Student: The target is a dinitrogenase iron-molybdenum cofactor biosynthesis domain-containing protein from an unclassified Mesorhizobium.

Target sequence: MPINQAVVLLGFREAKVFLLKGFMKNDVEIRFIHDRSLIRSCDGQKGKGTERHDFFRDVVRSLDRSLEWLILGNRSSCFGLLMYICHQNLESRVVGVEPIDMPTDADVLSRARDYFAKHDEVVAWQQLAEHGSDC

Starting minibinder: SEIFSFIKVIFKMSKNGSISELIRLRKKFRSLYEIAEKKGLPSVIFVKSLLIIVDLIIDYKLENQ

Here is the predicted structure of the unmutated complex.
């Protein structure tokens, strides 16, 4: 089954990734990505551009098989991941970004359903316009 | 699609644009959001996300004053 859509729920030190199968809304694979920076030394002075870089890289790697991404979570993590995604030139995969506080899994999936359905509708309209099927 | 490349343009403005320019952009996106939402347009999710991204960038620039 191809994995076309994914939702990431970002905490500060961890991410929960929901991999959605395109035909069945109930076919969801869940993965956890953990920020390993807690292992570094106590005198680790934060250099510019080094905060959580490895964490965001790991998150994007877990999303790599999916073509469409919804980003949820706290504000700072959403911003950080977006900056990383843009630096990697992968922003075209982003369908939406919405900061949200401690949603349930059901809340995440309900929002994802709405975002992806509307995104699919927009894409369908674009494809019709590009093929010039209407004068 | 051109829609998704717009995020990169907004991030470029974070480096080059003033907070005043970003606030004006946010106002325009808010107006578009209200129209899209009222008409039930599916593009509302895109405008909503652009609003959120601009707001995040404004917060970032204010923190680094």
């Amino acid at each position: 089954m191809p994995i076309n859509q994914a939702v990431v729920l970002l905490g500060f030190r961890e991410a929960k990734v929901f991999l959605l199968k395109g035909f069945m809304k109930n076919d969801v694979e869940i993965r956890f990505i953990h920020d390993r920076s807690l292992i570094r030394s106590c005198d680790g002075q934060k250099g510019k551009g080094t905060e959580r870089h490895d964490f965001f890289r790991d998150v994007v790697r877990s999303l790599d098989r999916s073509l469409e991404w919804l980003i949820l979570g706290n504000r700072s993590s959403c911003f950080g991941l977006l900056m990383y995604i843009c630096h990697q030139n992968l922003e075209s995969r982003v369908v939406g970004v919405e900061p949200i506080d401690m949603p349930t899994d059901a809340d995440v999936l309900s929002r994802a359903r709405d975002y992806f359905a509307k995104h699919d509708e927009v894409v369908a309209w674009q494809q019709l316009a590009e093929h010039g099927s209407d004068c | 699609s051109e829609i998704f490349s717009f995020i990169k343009v907004i991030f470029k403005m974070s480096k080059n644009g003033s907070i005043s320019e970003l606030i004006r952009l946010r106002k325009k996106f808010r107006s578009l959001y209200e129209i899209a939402e009222k008409k039930g347009l599916p593009s509302v999710i895109f405008v909503k996300s652009l609003l959120i991204i601009v707001d995040l960038i404004i917060d970032y620039k204010l923190e680094n004053q």

All structures here are predicted, and every binding outcome is inferred from them rather than measured.

What happens with binder mutations K8N in helix 1, and S49D and L56W in helix 3?

Tutor: Predicted affinity is far lower than at the start. Originally, K8 forms a salt bridge with target E91, S49 hydrogen-bonds to the backbone of target V97, and L56 rests against target R75 and F79. The mutant cannot be placed reliably, so the three effects are inseparable.

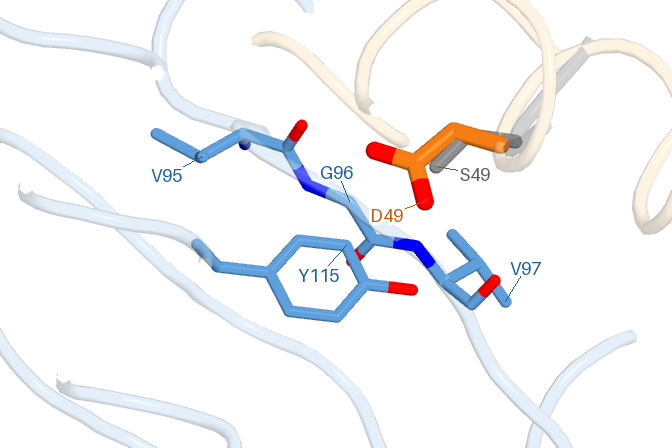
S49D overlaid on the earlier pose, with the old side chain gray, the new one orange, and target V95, G96, V97 and Y115 blue. Only one of the repeated predictions is pictured each time, with dashes for its possible hydrogen bonds; the text counts only contacts that most of the models share.

Student: What about L56Q alone?

Tutor: It heavily underperforms the start in silico, with no dependable binding position. Glutamine puts a polar amide where leucine meets target R75 and F79, which suggests that this patch prefers a nonpolar partner.

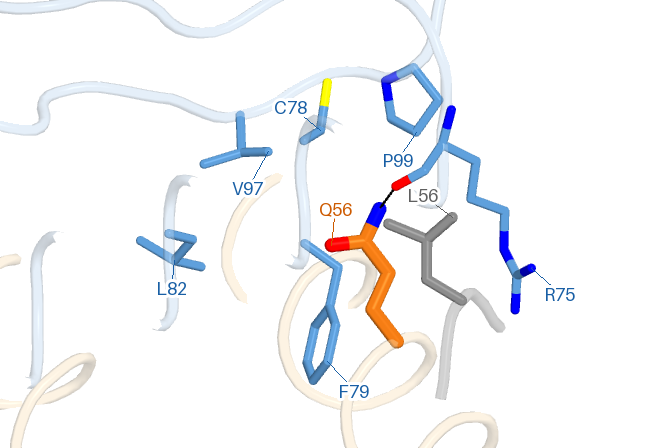
L56Q beside target R75, F79 and P99.

Student: And L56M?

Tutor: This is computed to be favorable and becomes the running best. Methionine keeps target R75 and F79 and also reaches P99, while binder I57 gains contact with F79. A flexible, nonpolar chain probably fits here better than branched leucine.

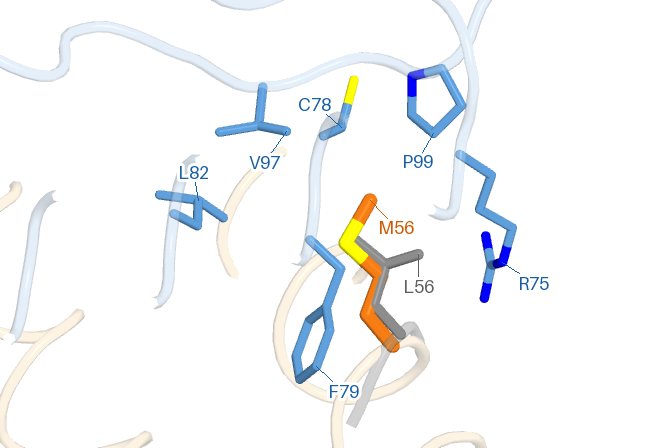
L56M among target R75, F79, V97 and P99.

Student: Building on M56, what do I3D in helix 1 and I57V in helix 3 do?

Tutor: Predicted affinity is about the same, so neither is kept. I3 only grazes target V122 and Q126, so aspartate has little contact to lose. The shorter V57 nearly lets go of target F79, apparently at little cost.

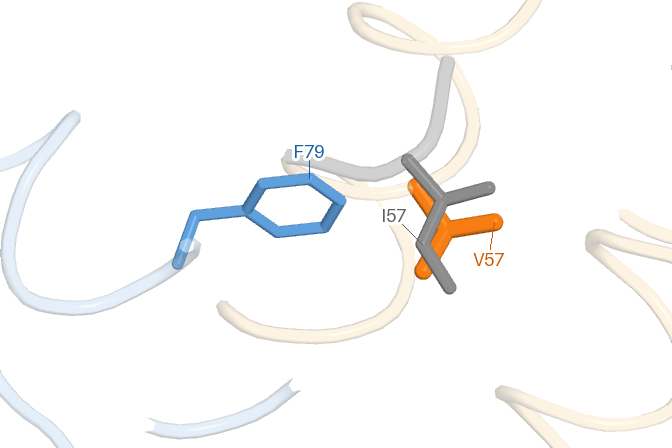
I57V next to target F79.

Student: How does M56N fare?

Tutor: It is computed to be strongly unfavorable. Asparagine hydrogen-bonds to target R75 and still touches F79, but loses P99, and the binder shifts. As with glutamine, an amide seems a poor substitute for hydrophobic packing, even with an added hydrogen bond.

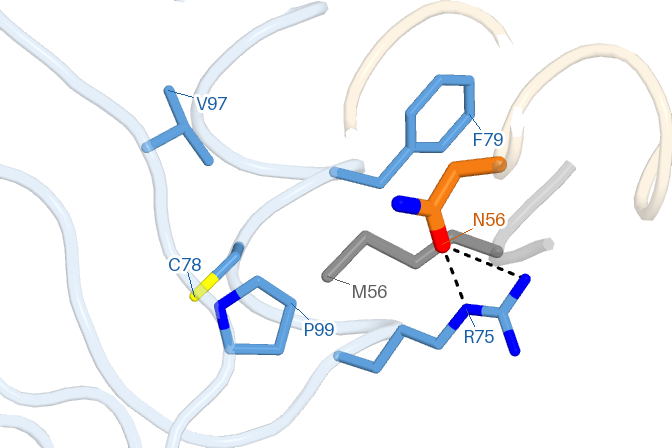
M56N with target R75, F79 and P99.

Student: What about P42A with I52T, both in helix 3?

Tutor: The pair underperforms in silico. Proline lies against target K118, E121 and V122, whereas alanine retains only K118. I52 covers target E98 and P99, whereas threonine retains only P99. Both smaller side chains give up packing as the binder moves, so either could be responsible.

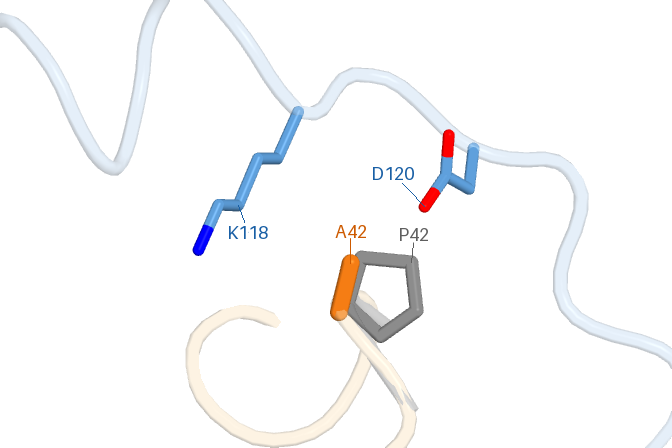
P42A near target K118 and D120, with the old binder overlaid on the new pose.

Student: And S43K, S49D and D55S along that helix?

Tutor: Predicted affinity is much lower. K43 loses a faint contact with target V122, D49 loses the hydrogen bond to target V97's backbone, and S55 gives up a salt bridge with target R75. Charged aspartate cannot donate a hydrogen bond as serine can, which may contribute, though that mutation is not isolated.

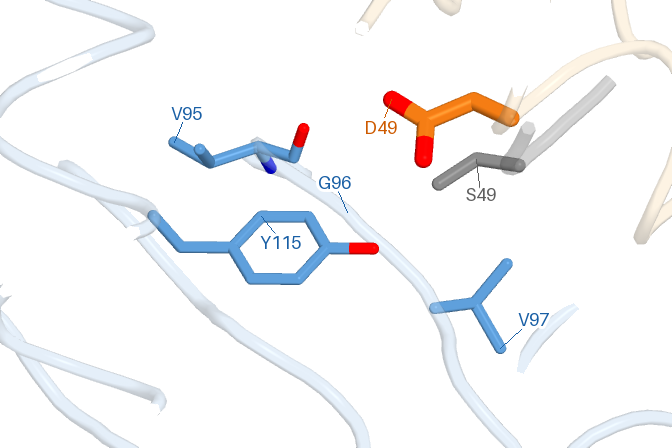
S49D beside target G96, V97 and Y115.

Student: What does P42R do by itself?

Tutor: It is computed to be unfavorable. Proline's packing against target K118, E121 and V122 gives way to a backbone hydrogen bond with E121, and the binder repositions. The long, charged arginine probably sits less snugly on this target helix than a ring does.

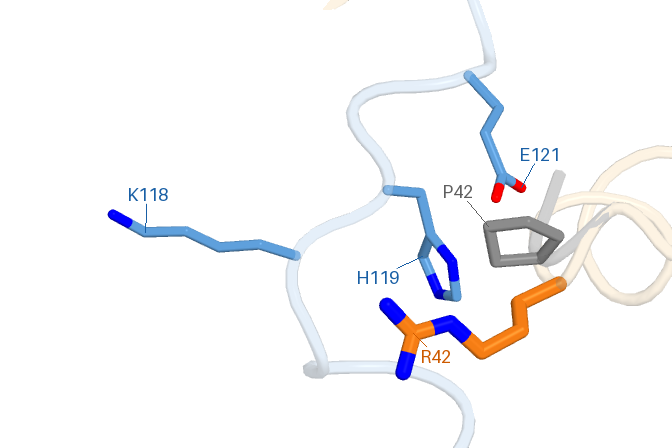
P42R near target K118, H119 and E121, with the old binder overlaid on the new pose.

Student: And P42Y together with I57T?

Tutor: Predicted affinity is essentially unchanged, and the running best stands. In a shifted pose, tyrosine lies against target D114 and hydrogen-bonds to its backbone, while T57 only brushes target F79. Tyrosine's new contacts may make up for those proline provided.

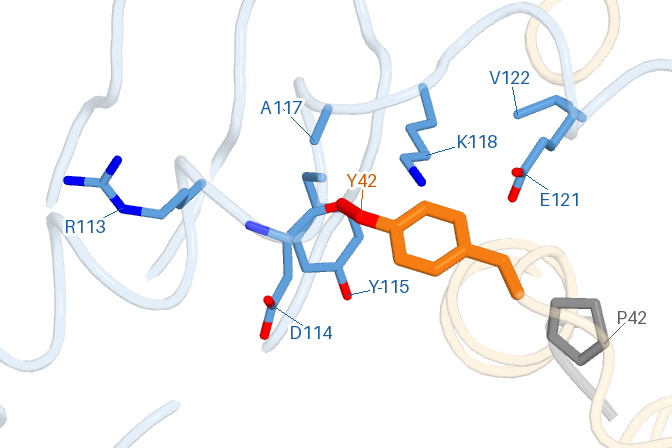
P42Y with target D114, K118, E121 and V122.

Student: How about K8A with P42K?

Tutor: This mutant underperforms in silico. Alanine loses K8's salt bridge to target E91 and its hydrogen bond to target N89. K42 scarcely reaches target E121, and the binder shifts. Lysine may share arginine's difficulty at position 42, but the lost salt bridge could also matter.

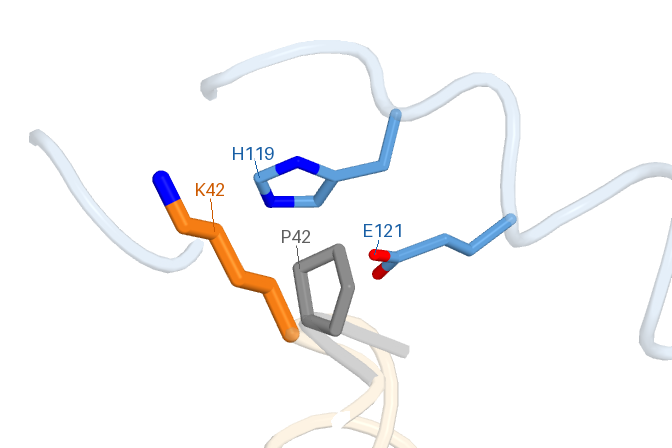
P42K near target H119 and E121, with the old binder overlaid on the new pose.

Student: What comes of I45R and Y60V in helix 3?

Tutor: They are computed to be highly unfavorable, and no trustworthy pose emerges. I45 normally nestles among target Y115, K118 and H119, and Y60 leans on target F79. A positive charge beside K118 and the loss of an aromatic ring are both plausible causes.

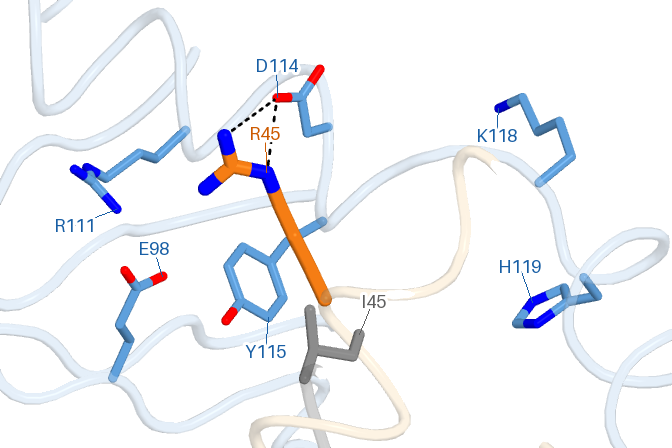
I45R among target Y115, K118 and H119.

Student: What about F4H and F11Y in helix 1, with F46H in helix 3?

Tutor: The mutant outperforms the running best in silico, and all three mutations carry forward. As the binder shifts, position 4 moves from target V94, V95 and G96 to S92. Y11 keeps target M83 and C86 but leaves F79 and L82. Where F46 had no stable contact, H46 touches target V95 and W125 and hydrogen-bonds to the backbone of Y115. Rings with polar groups may suit this surface, but no single mutation can take the credit.

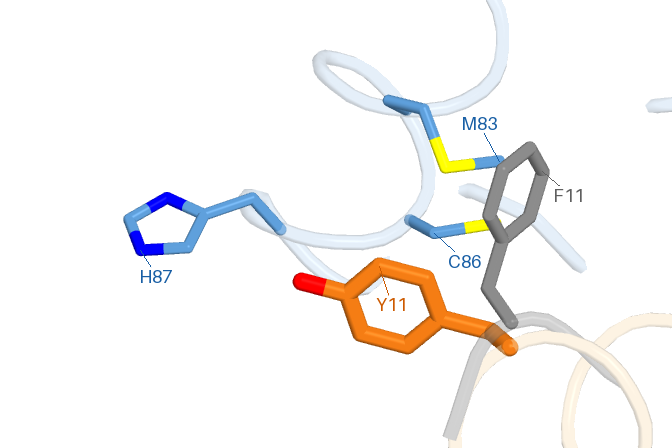
F11Y beside target M83, C86 and H87, with the old binder overlaid on the new pose.

Student: From there, what do V47M and I57L in helix 3 do?

Tutor: Predicted affinity is higher, making this the running best. Position 47 releases target W125, and position 57 switches from target M83 to F79. The binder moves again, so Y11 meets target H87 and P42 regains target K118 and V122, although H46 loses its bond to target Y115. The benefit may come from the overall seating as much as from either side chain.

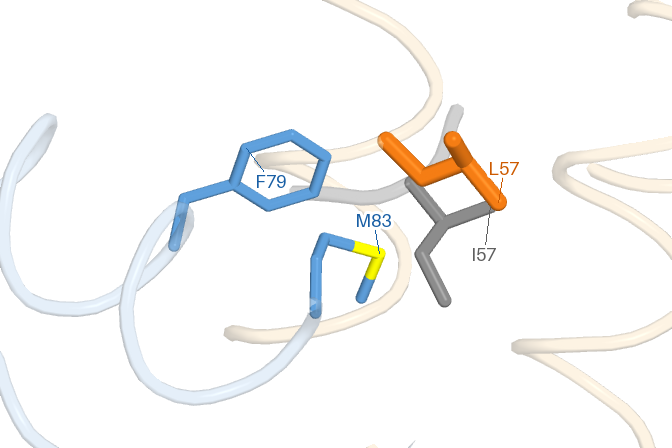
I57L with target F79 and M83.

Student: How do I7Q in helix 1 and D59P and Y60V in helix 3 compare?

Tutor: They underperform by a wide margin in silico. Position 7 leaves target E91 and V94 for S92 in an altered pose. Proline removes D59's salt bridge with target R75 and may distort the helix. V60 still touches target F79, and the individual costs are unclear.

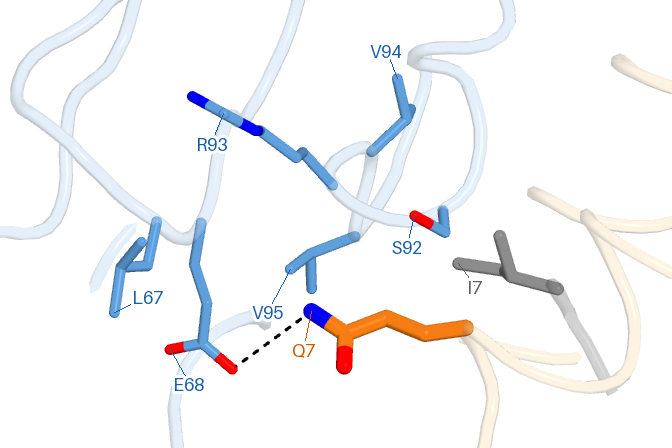
I7Q near target S92 and V94, with the old binder overlaid on the new pose.

Student: And S1N, at the binder's N-terminus, with Y60W?

Tutor: The pair is computed to be roughly neutral and is not kept. Asparagine adds a hydrogen bond to target Q126, which serine only skims, while binder H4 loses target E91. Tryptophan meets target F79 as tyrosine does, suggesting that either aromatic ring can serve.

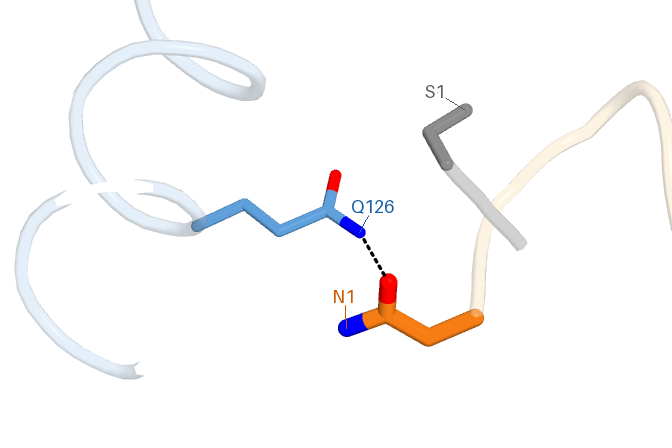
S1N beside target Q126, with the old binder overlaid on the new pose.

Student: What about S1L with I7V?

Tutor: Here predicted affinity is lower. L1 makes a backbone hydrogen bond with target Q126, but valine loses isoleucine's close fit against target E91 and V94. Shortening position 7 is a likely cause, though S1L cannot be excluded.

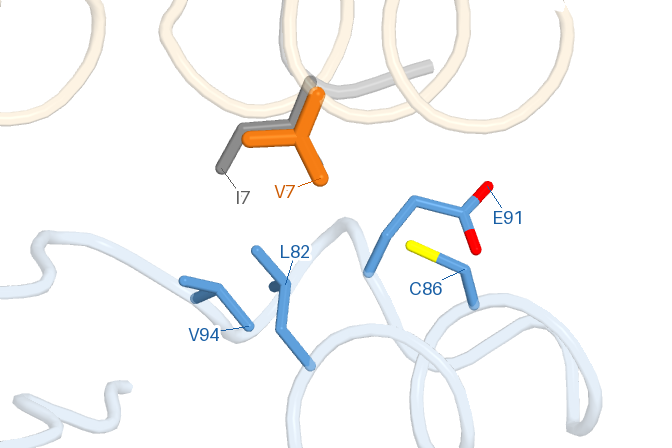
I7V among target L82, C86, E91 and V94.

Student: And I3V, K48R and D59S?

Tutor: That combination is computed to be very unfavorable. Position 3 stays marginal, and R48 preserves the salt bridge with target E98. S59 loses the one with target R75, and the binder shifts. The missing charge pair is the clearest suspect, although D59 is never changed alone.

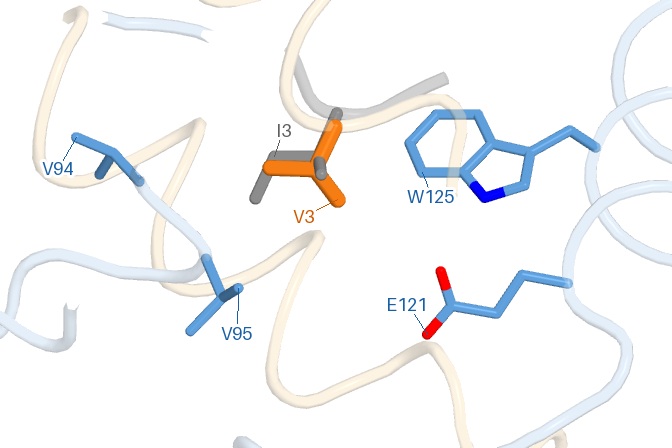
I3V near target V94, V95 and W125, with the old binder overlaid on the new pose.

Student: Which design is best overall?

Tutor: The one carrying F4H, F11Y, F46H, V47M, L56M and I57L. Its predicted affinity is far higher than the start's, and its interface is modelled with confidence.

Its sequence: SEIHSFIKVIYKMSKNGSISELIRLRKKFRSLYEIAEKKGLPSVIHMKSLLIIVDMLIDYKLENQ

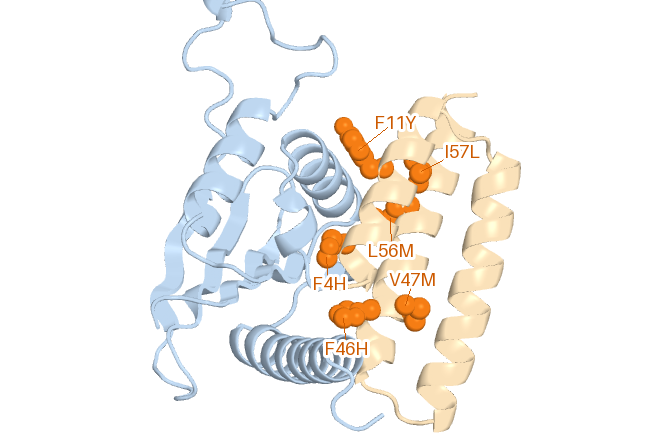
The final complex, with the target pale blue, the binder pale orange and the side chains that differ from the start as orange spheres.

Student: What does this target want from a binder?

Tutor: The predictions favor a largely nonpolar face on helix 3. Binder M56, L57 and Y60 gather around target F79, with the clearest evidence for methionine at 56. Binder I52 and I53 cover target V97 to P99, while P42 and I45 sit on the target helix around K118.

Polar contacts accompany that packing: binder K8, K48 and D59 pair with target E91, E98 and R75, respectively, and the small S49 bonds to target V97's backbone. Binder H4, Y11 and H46 are favored as a group, with the latter two hydrogen-bonding to target H87 and H119 in the final model.

The predictions argue against amides at binder position 56 and arginine at 42. Less certainly, since the evidence comes from combined mutations, they disfavor charge at 45 or 49, smaller or polar side chains at 7 or 52, and removing the charge of K8 or D59.